# Substitutions in a minibinder against a Fusobacteriales phage-associated protein

The target was a phage-associated protein from Fusobacteriales.

Target sequence: MLKYDALDIAKYIIRWCDKNKLRITNLQLQKILFFIQKESIRKRGYGIFSNRIEAWQYGPVVPDVFYQFAGFGAMKLVLYEDLFSDVSPKDIIDDQSKEIIEGILREYIHVSPWDLVAKSHVSNGAWANSISMGEKYPITDQDISYEILKGL

Starting binder sequence: MSDFKDKIEEIVIDFFDEDFTVKELKQQQKELREILKDFMKNTKNKKERKEIKRMLKILDFLEEELDELEEEEEEEE

Structure prediction before any mutation:
């Protein structure tokens, strides 16, 4: 099973947005990463990245990615080449994985941040169950699989 | 325990999804810069210092952009 670092997925997402004359915030990125992980599990039975997902107040977050872009605050993300040149080379992501990422991007990139939060807060879903155990409680691939099996 | 990470999370989450004015964005950046500078003074960890320097450099780029937008808004009045 081919799994990536979520930061490589995030870099791909930001470049895709740039190519399409779109920009996203750090918080939008976190929700989109969660939906990408879910879609990968739904289609293939395994996630696209290995990084921990946590249940935060406003939905799922990948902390490893969140802190890399924390300097932007609430502003739209930009891959300043001088500051992100040590991120993985382009073209490390296989075509099937790109198809999953881009499909989720097309579905969610125009969705408002509040609607993204709401979609990640599905009752009895992975986020809801984990946040009930405590803020920043992990959301595992197994938790996401159960959400999928419930038709959520 | 990393207090600066908790503080950064609090700021980013509190400003989630609002249509911020240029002035509000500048205030948010000022808060982040203050937090990062404080932790730079208090950390000896080389990796942490490198990460904080990167975040401060991001803020420098963004400040220049926001200053230009603010000047344009004032001129168009």
């Amino acid at each position: 099973m081919l799994k990536y670092d979520a930061l490589d997925i995030a870099k791909y997402i930001i470049r895709w947005c740039d190519k399409n004359k779109l920009r996203i915030t750090n918080l939008q990125l976190q929700k989109i990463l969660f939906f990408i992980q879910k879609e990968s599990i739904r289609k293939r039975g395994y996630g696209i990245f290995s990084n921990r997902i946590e249940a935060w107040q406003y939905g799922p977050v990948v902390p490893d990615v969140f802190y890399q872009f924390a300097g932007f605050g609430a502003m739209k993300l930009v891959l300043y080449e001088d500051l992100f040149s040590d991120v993985s080379p382009k073209d490390i992501i296989d075509d099937q994985s790109k198809e999953i990422i881009e499909g989720i991007l097309r579905e969610y990139i125009h969705v408002s941040p509040w609607d993204l939060v709401a979609k990640s807060h599905v009752s009895n879903g992975a986020w809801a169950n984990s946040i009930s155990m405590g803020e920043k409680y992990p959301i595992t691939d197994q938790d996401i699989s159960y959400e999928i099996l419930k038709g959520l | 325990m990393s207090d600066f990470k908790d503080k950064i999370e609090e700021i980013v989450i509190d400003f989630f999804d609002e249509d911020f004015t240029v002035k509000e964005l500048k205030q948010q950046q000022k808060e982040l810069r203050e937090i990062l500078k404080d932790f730079m003074k208090n950390t000896k960890n080389k990796k942490e210092r490198k990460e904080i320097k990167r975040m401060l450099k991001i803020l420098d780029f963004l400040e220049e952009e926001l200053d230009e937008l603010e000047e344009e808004e004032e001129e168009e009045e």

All structures and binding outcomes described here were predicted by computer, not measured.

## Step 1: E9A and D17G

E9A and D17G together greatly improved predicted binding. In the binder's first helix, Glu9 had formed a hydrogen bond to target Tyr67 and a salt bridge to target Lys136. Alanine gave these up and nestled against the target's Trp56, Phe66 and Tyr67, an aromatic patch that may suit a methyl group better than a charge. In the following loop, Asp17 had rested on target Trp114, which glycine only grazed. Both substitutions were carried forward, their separate effects unknown.

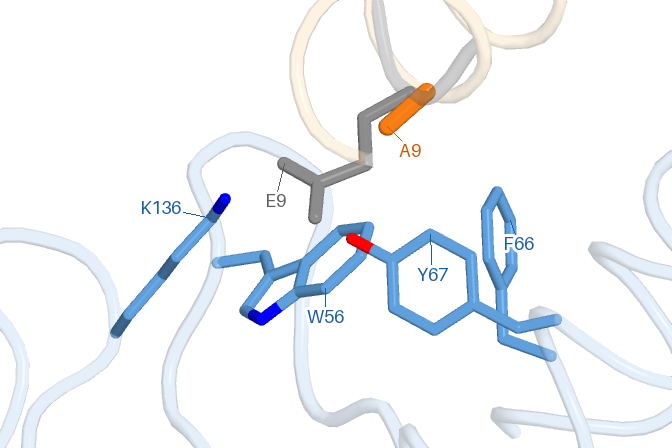
E9A beside target Trp56, Phe66, Tyr67 and Lys136, with the old side chain gray, the new one orange and target residues blue. In every panel, a dashed line is a polar contact in that particular model; a bond that most other predictions lack is treated as absent in the text.

## Step 2: K5Y and E51L

With K5Y and E51L, predicted binding was stronger than in the parent, the best design so far. Tyr5 lay against target Tyr67, as lysine had, and added a backbone hydrogen bond to it. In the binder's third helix, Glu51 had made no lasting contact, whereas leucine reached target Tyr67 and Gln68. Binder Ile8 also met Tyr67, so fuller burial of that ring may explain the gain. Both substitutions were kept.

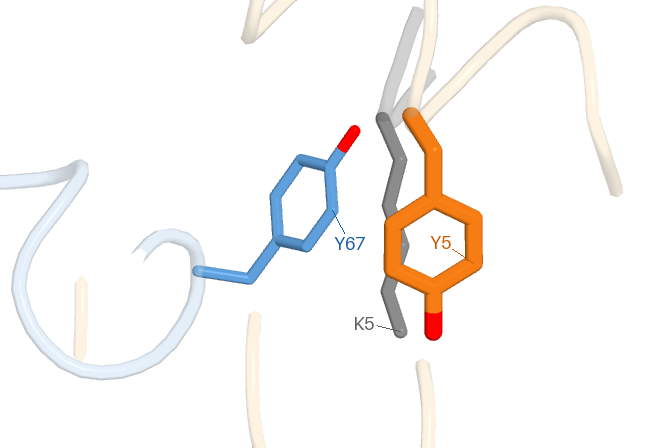
K5Y beside target Tyr67.

## Step 3: Q28L and M55L

The pair Q28L and M55L sharply reduced predicted binding. In the binder's second helix, Gln28 had touched target Gly73 and Ala74 and hydrogen-bonded to the Ala74 backbone; leucine kept none of this. In the third helix, Leu55 held target Ala70 but lost methionine's contact with Gly71, perhaps because a branched chain fitted less readily. Either loss could have been responsible, and the parent was retained.

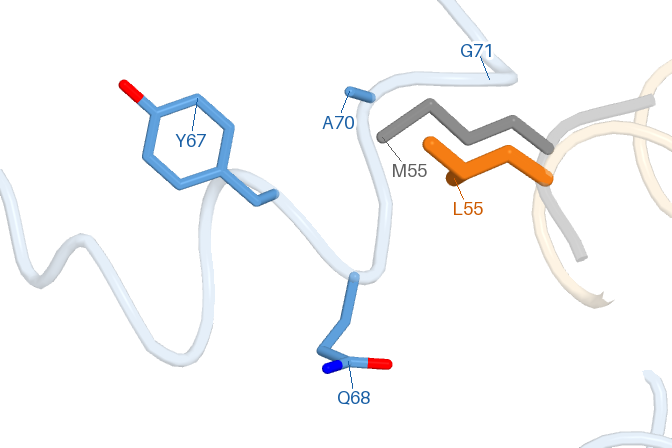
M55L near target Tyr67, Gln68, Ala70 and Gly71.

## Step 4: Y5F and L66M

Y5F and L66M left predicted binding essentially unchanged. Binder Phe5 preserved both the packing and the backbone hydrogen bond with target Tyr67, suggesting that the tyrosine hydroxyl was dispensable. In the third helix, Met66 met target Met75 as leucine had. Neither substitution was adopted.

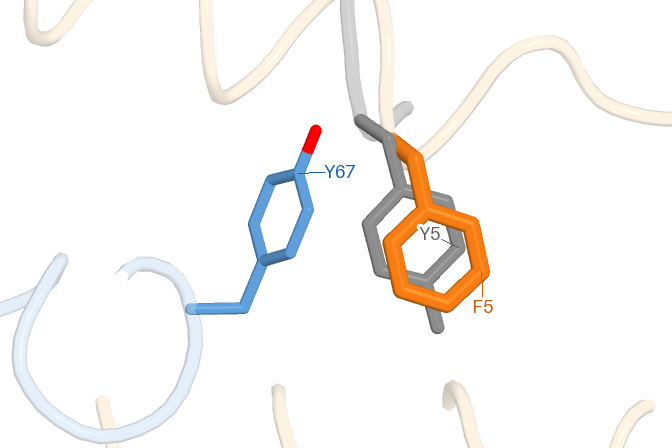
Y5F beside target Tyr67.

## Step 5: L62N

The single substitution L62N improved predicted binding. Leu62, in the binder's third helix, had rested on target Phe72 and Met75. Asparagine, similar in size, kept those contacts and added hydrogen bonds to the target's Gly71 backbone and to Tyr80. Binder Gln29 also gained hydrogen bonds to the backbone of target Gly71 and Phe72. The amide probably satisfied polar groups that leucine could only cover, and this variant became the parent.

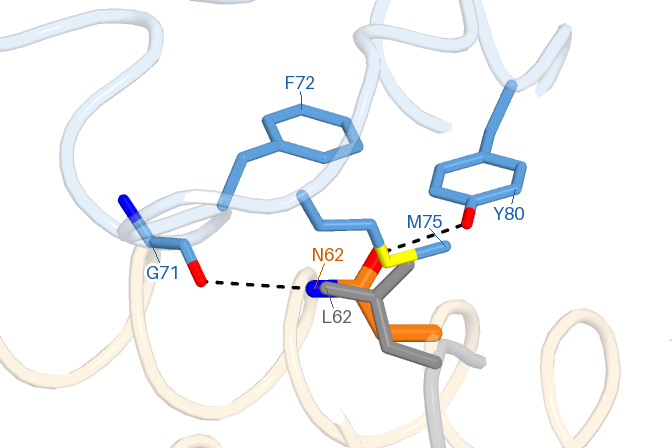
L62N among target Gly71, Phe72, Met75 and Tyr80.

## Step 6: I13Y and M55N

After I13Y and M55N, predicted binding was weaker. Tyr13, in the binder's first helix, touched target Trp56 and Tyr58 just as isoleucine had. Asn55 hydrogen-bonded to the backbone of target Tyr67, Ala70 and Gly71 but lost methionine's packing on Ala70. The new bonds may not have repaid the cost of stripping water from an amide, although the pairing left the cause uncertain. The parent stood.

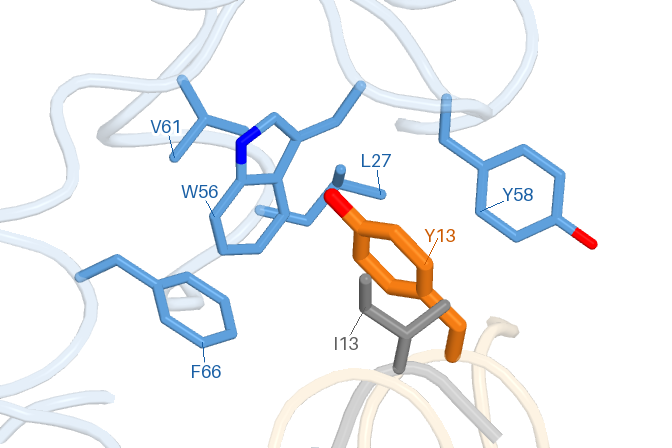
I13Y near target Leu27, Trp56, Tyr58, Val61 and Phe66.

## Step 7: A9F and F61Y

Combining A9F with F61Y made predicted binding much weaker. Binder Ala9 had fitted against target Trp56 and Tyr67, but phenylalanine kept only Trp56. Nearby, binder Val12 lost target Ala70 and binder Ile13 lost Trp56, as though the bulky ring had displaced the first helix. In the third helix, Tyr61 retained phenylalanine's contacts and added a hydrogen bond to target Asp82. Crowding at position 9 therefore seemed the likelier cause, and both substitutions were dropped.

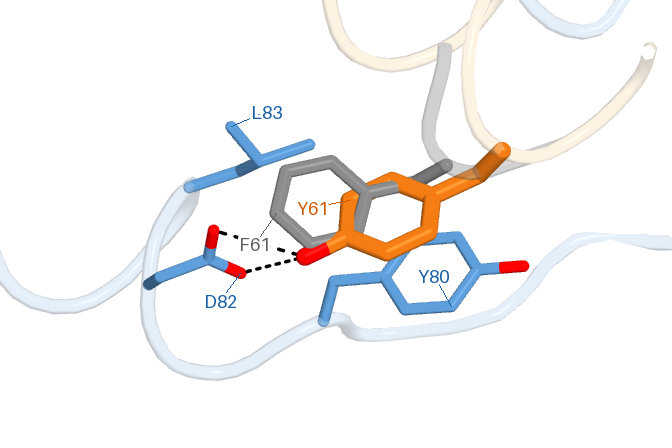
F61Y beside target Tyr80, Asp82 and Leu83.

## Step 8: F61I

F61I alone reduced predicted binding and was not kept. The ring of binder Phe61 had spanned target Tyr80, Asp82 and Leu83, while isoleucine reached only Tyr80. Binder Gln29 and Asn62 also lost their hydrogen bonds to the target's Gly71 backbone. The broad ring thus appeared both to cover its own patch and to steady the neighbouring polar contacts.

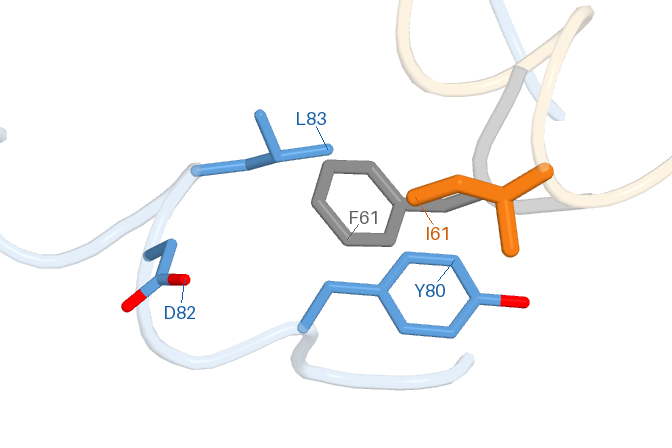
F61I beside target Tyr80, Asp82 and Leu83.

## Step 9: I13Y and F61I

I13Y with F61I gave weaker predicted binding than the parent. Binder Tyr13 added target Phe66 to isoleucine's contacts, but Ile61 again touched only target Tyr80, and the same hydrogen bonds to Gly71 disappeared. The extra aromatic contact apparently could not offset the loss at position 61, and the pair was set aside.

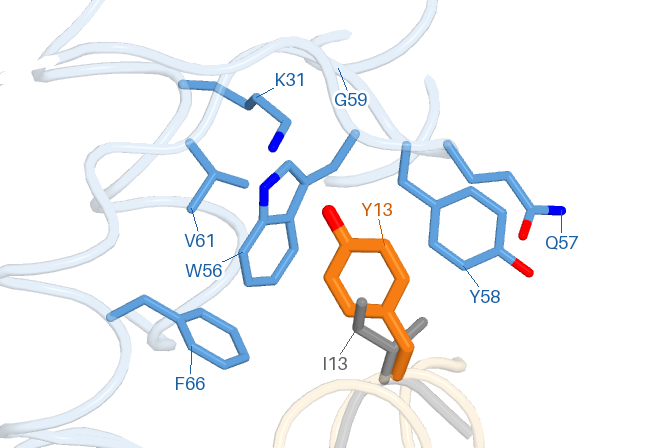
I13Y with surrounding target residues, including Trp56, Tyr58 and Phe66.

## Step 10: E71K

E71K made no appreciable difference to predicted binding. Neither glutamate nor lysine at this position in the binder's third helix had a persistent target contact, which probably explains why reversing the charge mattered so little. The parent kept Glu71.

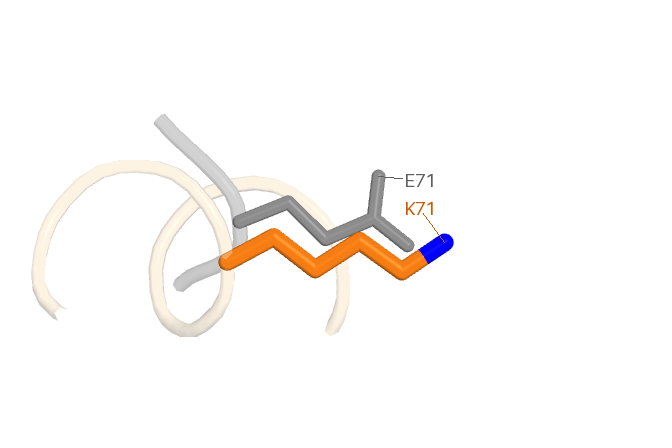
E71K, with no target residue near enough to be drawn.

## Step 11: M40L and L59V

With M40L and L59V, predicted binding stayed about the same. Position 40, in the binder's second helix, made no steady contact with either side chain. In the third helix, Val59 merely brushed target Gly71, as leucine had. These conservative substitutions seemed peripheral to recognition and were not carried forward.

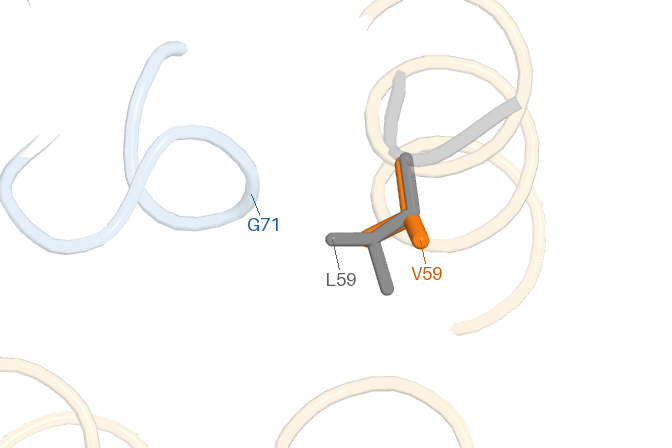
L59V near target Gly71.

## Step 12: L59V and D60N

Pairing L59V with D60N left predicted binding practically unaltered. Binder Val59 again skimmed target Gly71, and the adjacent position 60 did not engage the target as either aspartate or asparagine. Target Met75 gained a contact with binder Gln29 and lost one with binder Glu65, to no evident effect. The parent remained in place.

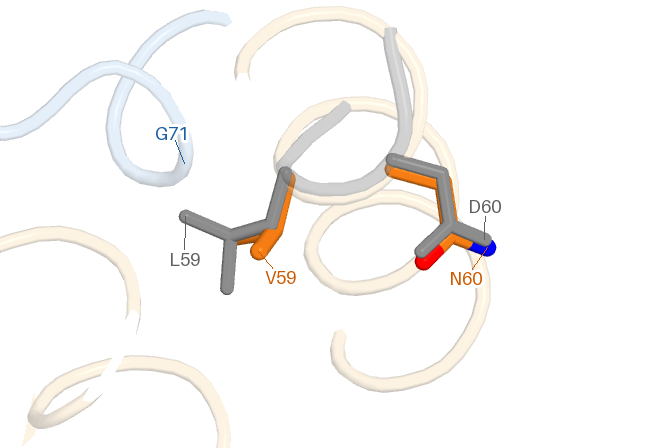
L59V and D60N with target Gly71.

## Step 13: I13Y and F15L

I13Y and F15L, both in the binder's first helix, produced no clear change in predicted binding. Tyr13 reached target Leu27 and Phe66 as well as Trp56 and Tyr58, and Leu15 settled on target Ala74, which phenylalanine had scarcely touched. Losses elsewhere, including that of binder Ala9 against target Tyr67, may have cancelled these gains. Neither substitution was retained, but the result hinted that Tyr13 had not been the main liability in steps 6 and 9.

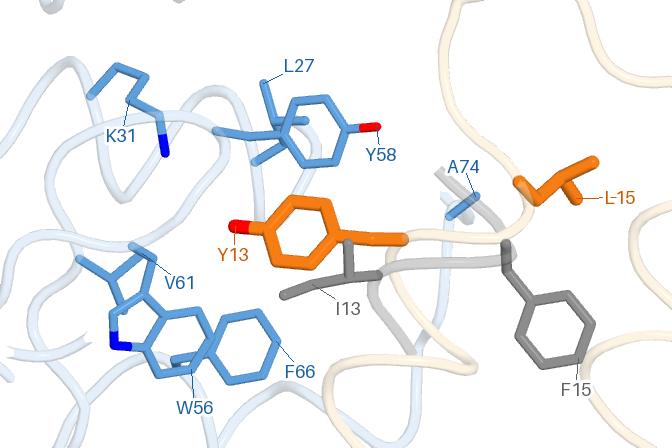
I13Y and F15L with target residues including Leu27, Trp56, Tyr58, Phe66 and Ala74.

## Step 14: N62Y and E65Y

N62Y and E65Y, in the binder's third helix, greatly reduced predicted binding. Tyr62 still lay on target Phe72 and Met75, but it exchanged asparagine's hydrogen bonds to Gly71 and Tyr80 for one to the target's Lys76 backbone. Binder Gln29 lost its backbone partners too. Tyr65 touched target Met75 as glutamate had, so disruption around position 62 was the more plausible cause. The variant was discarded.

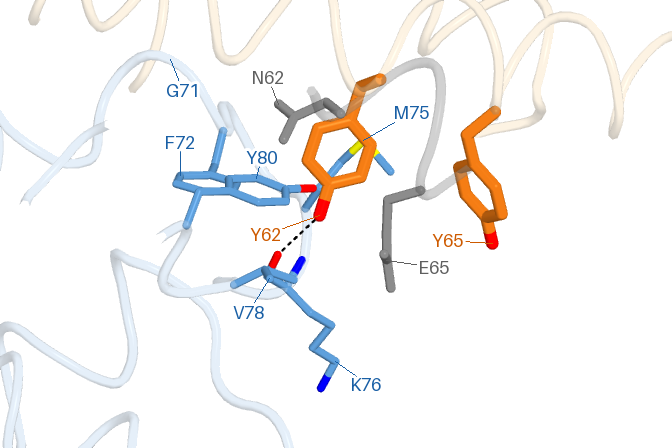
N62Y and E65Y with target Gly71, Phe72, Met75, Lys76, Val78 and Tyr80.

## Step 15: Q29L and M55V

Following Q29L and M55V, predicted binding was far weaker. Leu29, in the binder's second helix, touched target Met75 but had no amide to bond with the Gly71 and Phe72 backbone. Binder Val55, shorter than methionine, hardly reached target Ala70 and Gly71. Both substitutions loosened contact with the same stretch of the target, so either or both may have mattered, and neither was kept.

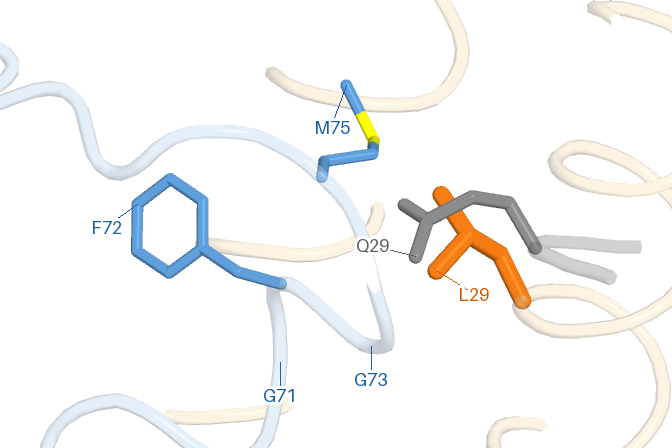
Q29L near target Gly71, Phe72, Gly73 and Met75.

## Step 16: L32P and L66P

L32P and L66P severely reduced predicted binding and were rejected. In the parent, Leu32 had touched target Gly71 and Leu66 had touched target Met75. The variant could not be placed reliably on the target, so its contacts were unknown. Proline lacks a backbone amide hydrogen and may have distorted the binder's second and third helices.

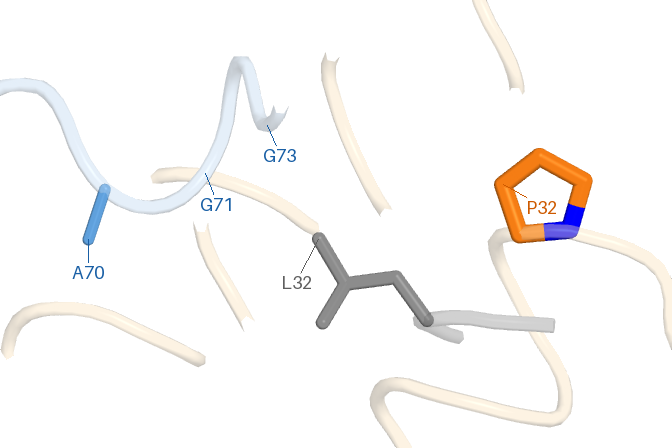
L32P, with the variant laid onto the parent's pose, near target Ala70, Gly71 and Gly73.

## The resulting design

The best design was the one from step 5, carrying K5Y, E9A, D17G, E51L and L62N. Its predicted binding was far stronger than that of the starting binder, and its interface was modelled with confidence.

Final binder sequence: MSDFYDKIAEIVIDFFGEDFTVKELKQQQKELREILKDFMKNTKNKKERKLIKRMLKILDFNEEELDELEEEEEEEE

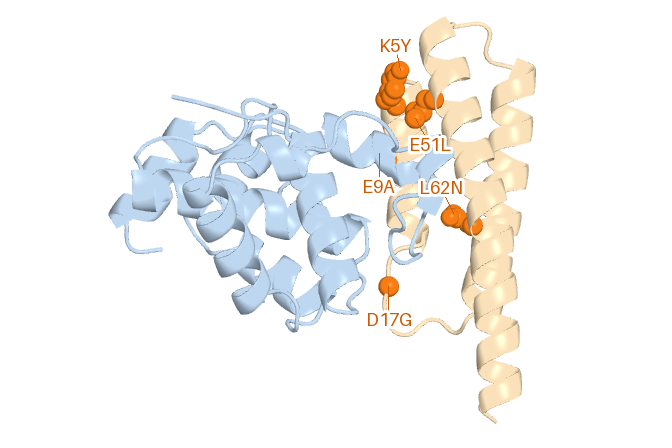
The whole final complex, with the target pale blue, the binder pale orange and side chains that differ from the start as orange spheres.

## What the predictions favored

At the target's aromatic patch around Trp56 and Tyr67, the predictions favored a small side chain at binder position 9, an aromatic ring at 5 and leucine at 51, with glycine at 17 in the loop. Each of these preferences was inferred from paired substitutions.

Along target Ala70 to Met75, they favored amides at binder positions 29 and 62 that could bond to the target's backbone, with Gln28 and the long, flexible Met55 left in place. Against target Tyr80, Asp82 and Leu83, they favored a broad ring at binder position 61. The evidence was most direct for Asn62 and Phe61, where single substitutions isolated the effect.

Weaker predicted binding accompanied bulky rings at binder positions 9 or 62, isoleucine at 61, leucine at 28 or 29, every tested replacement of Met55, and prolines within the helices, so these were the features to avoid. Substitutions at the peripheral positions 40, 59, 60 and 71 of the binder offered no predicted benefit.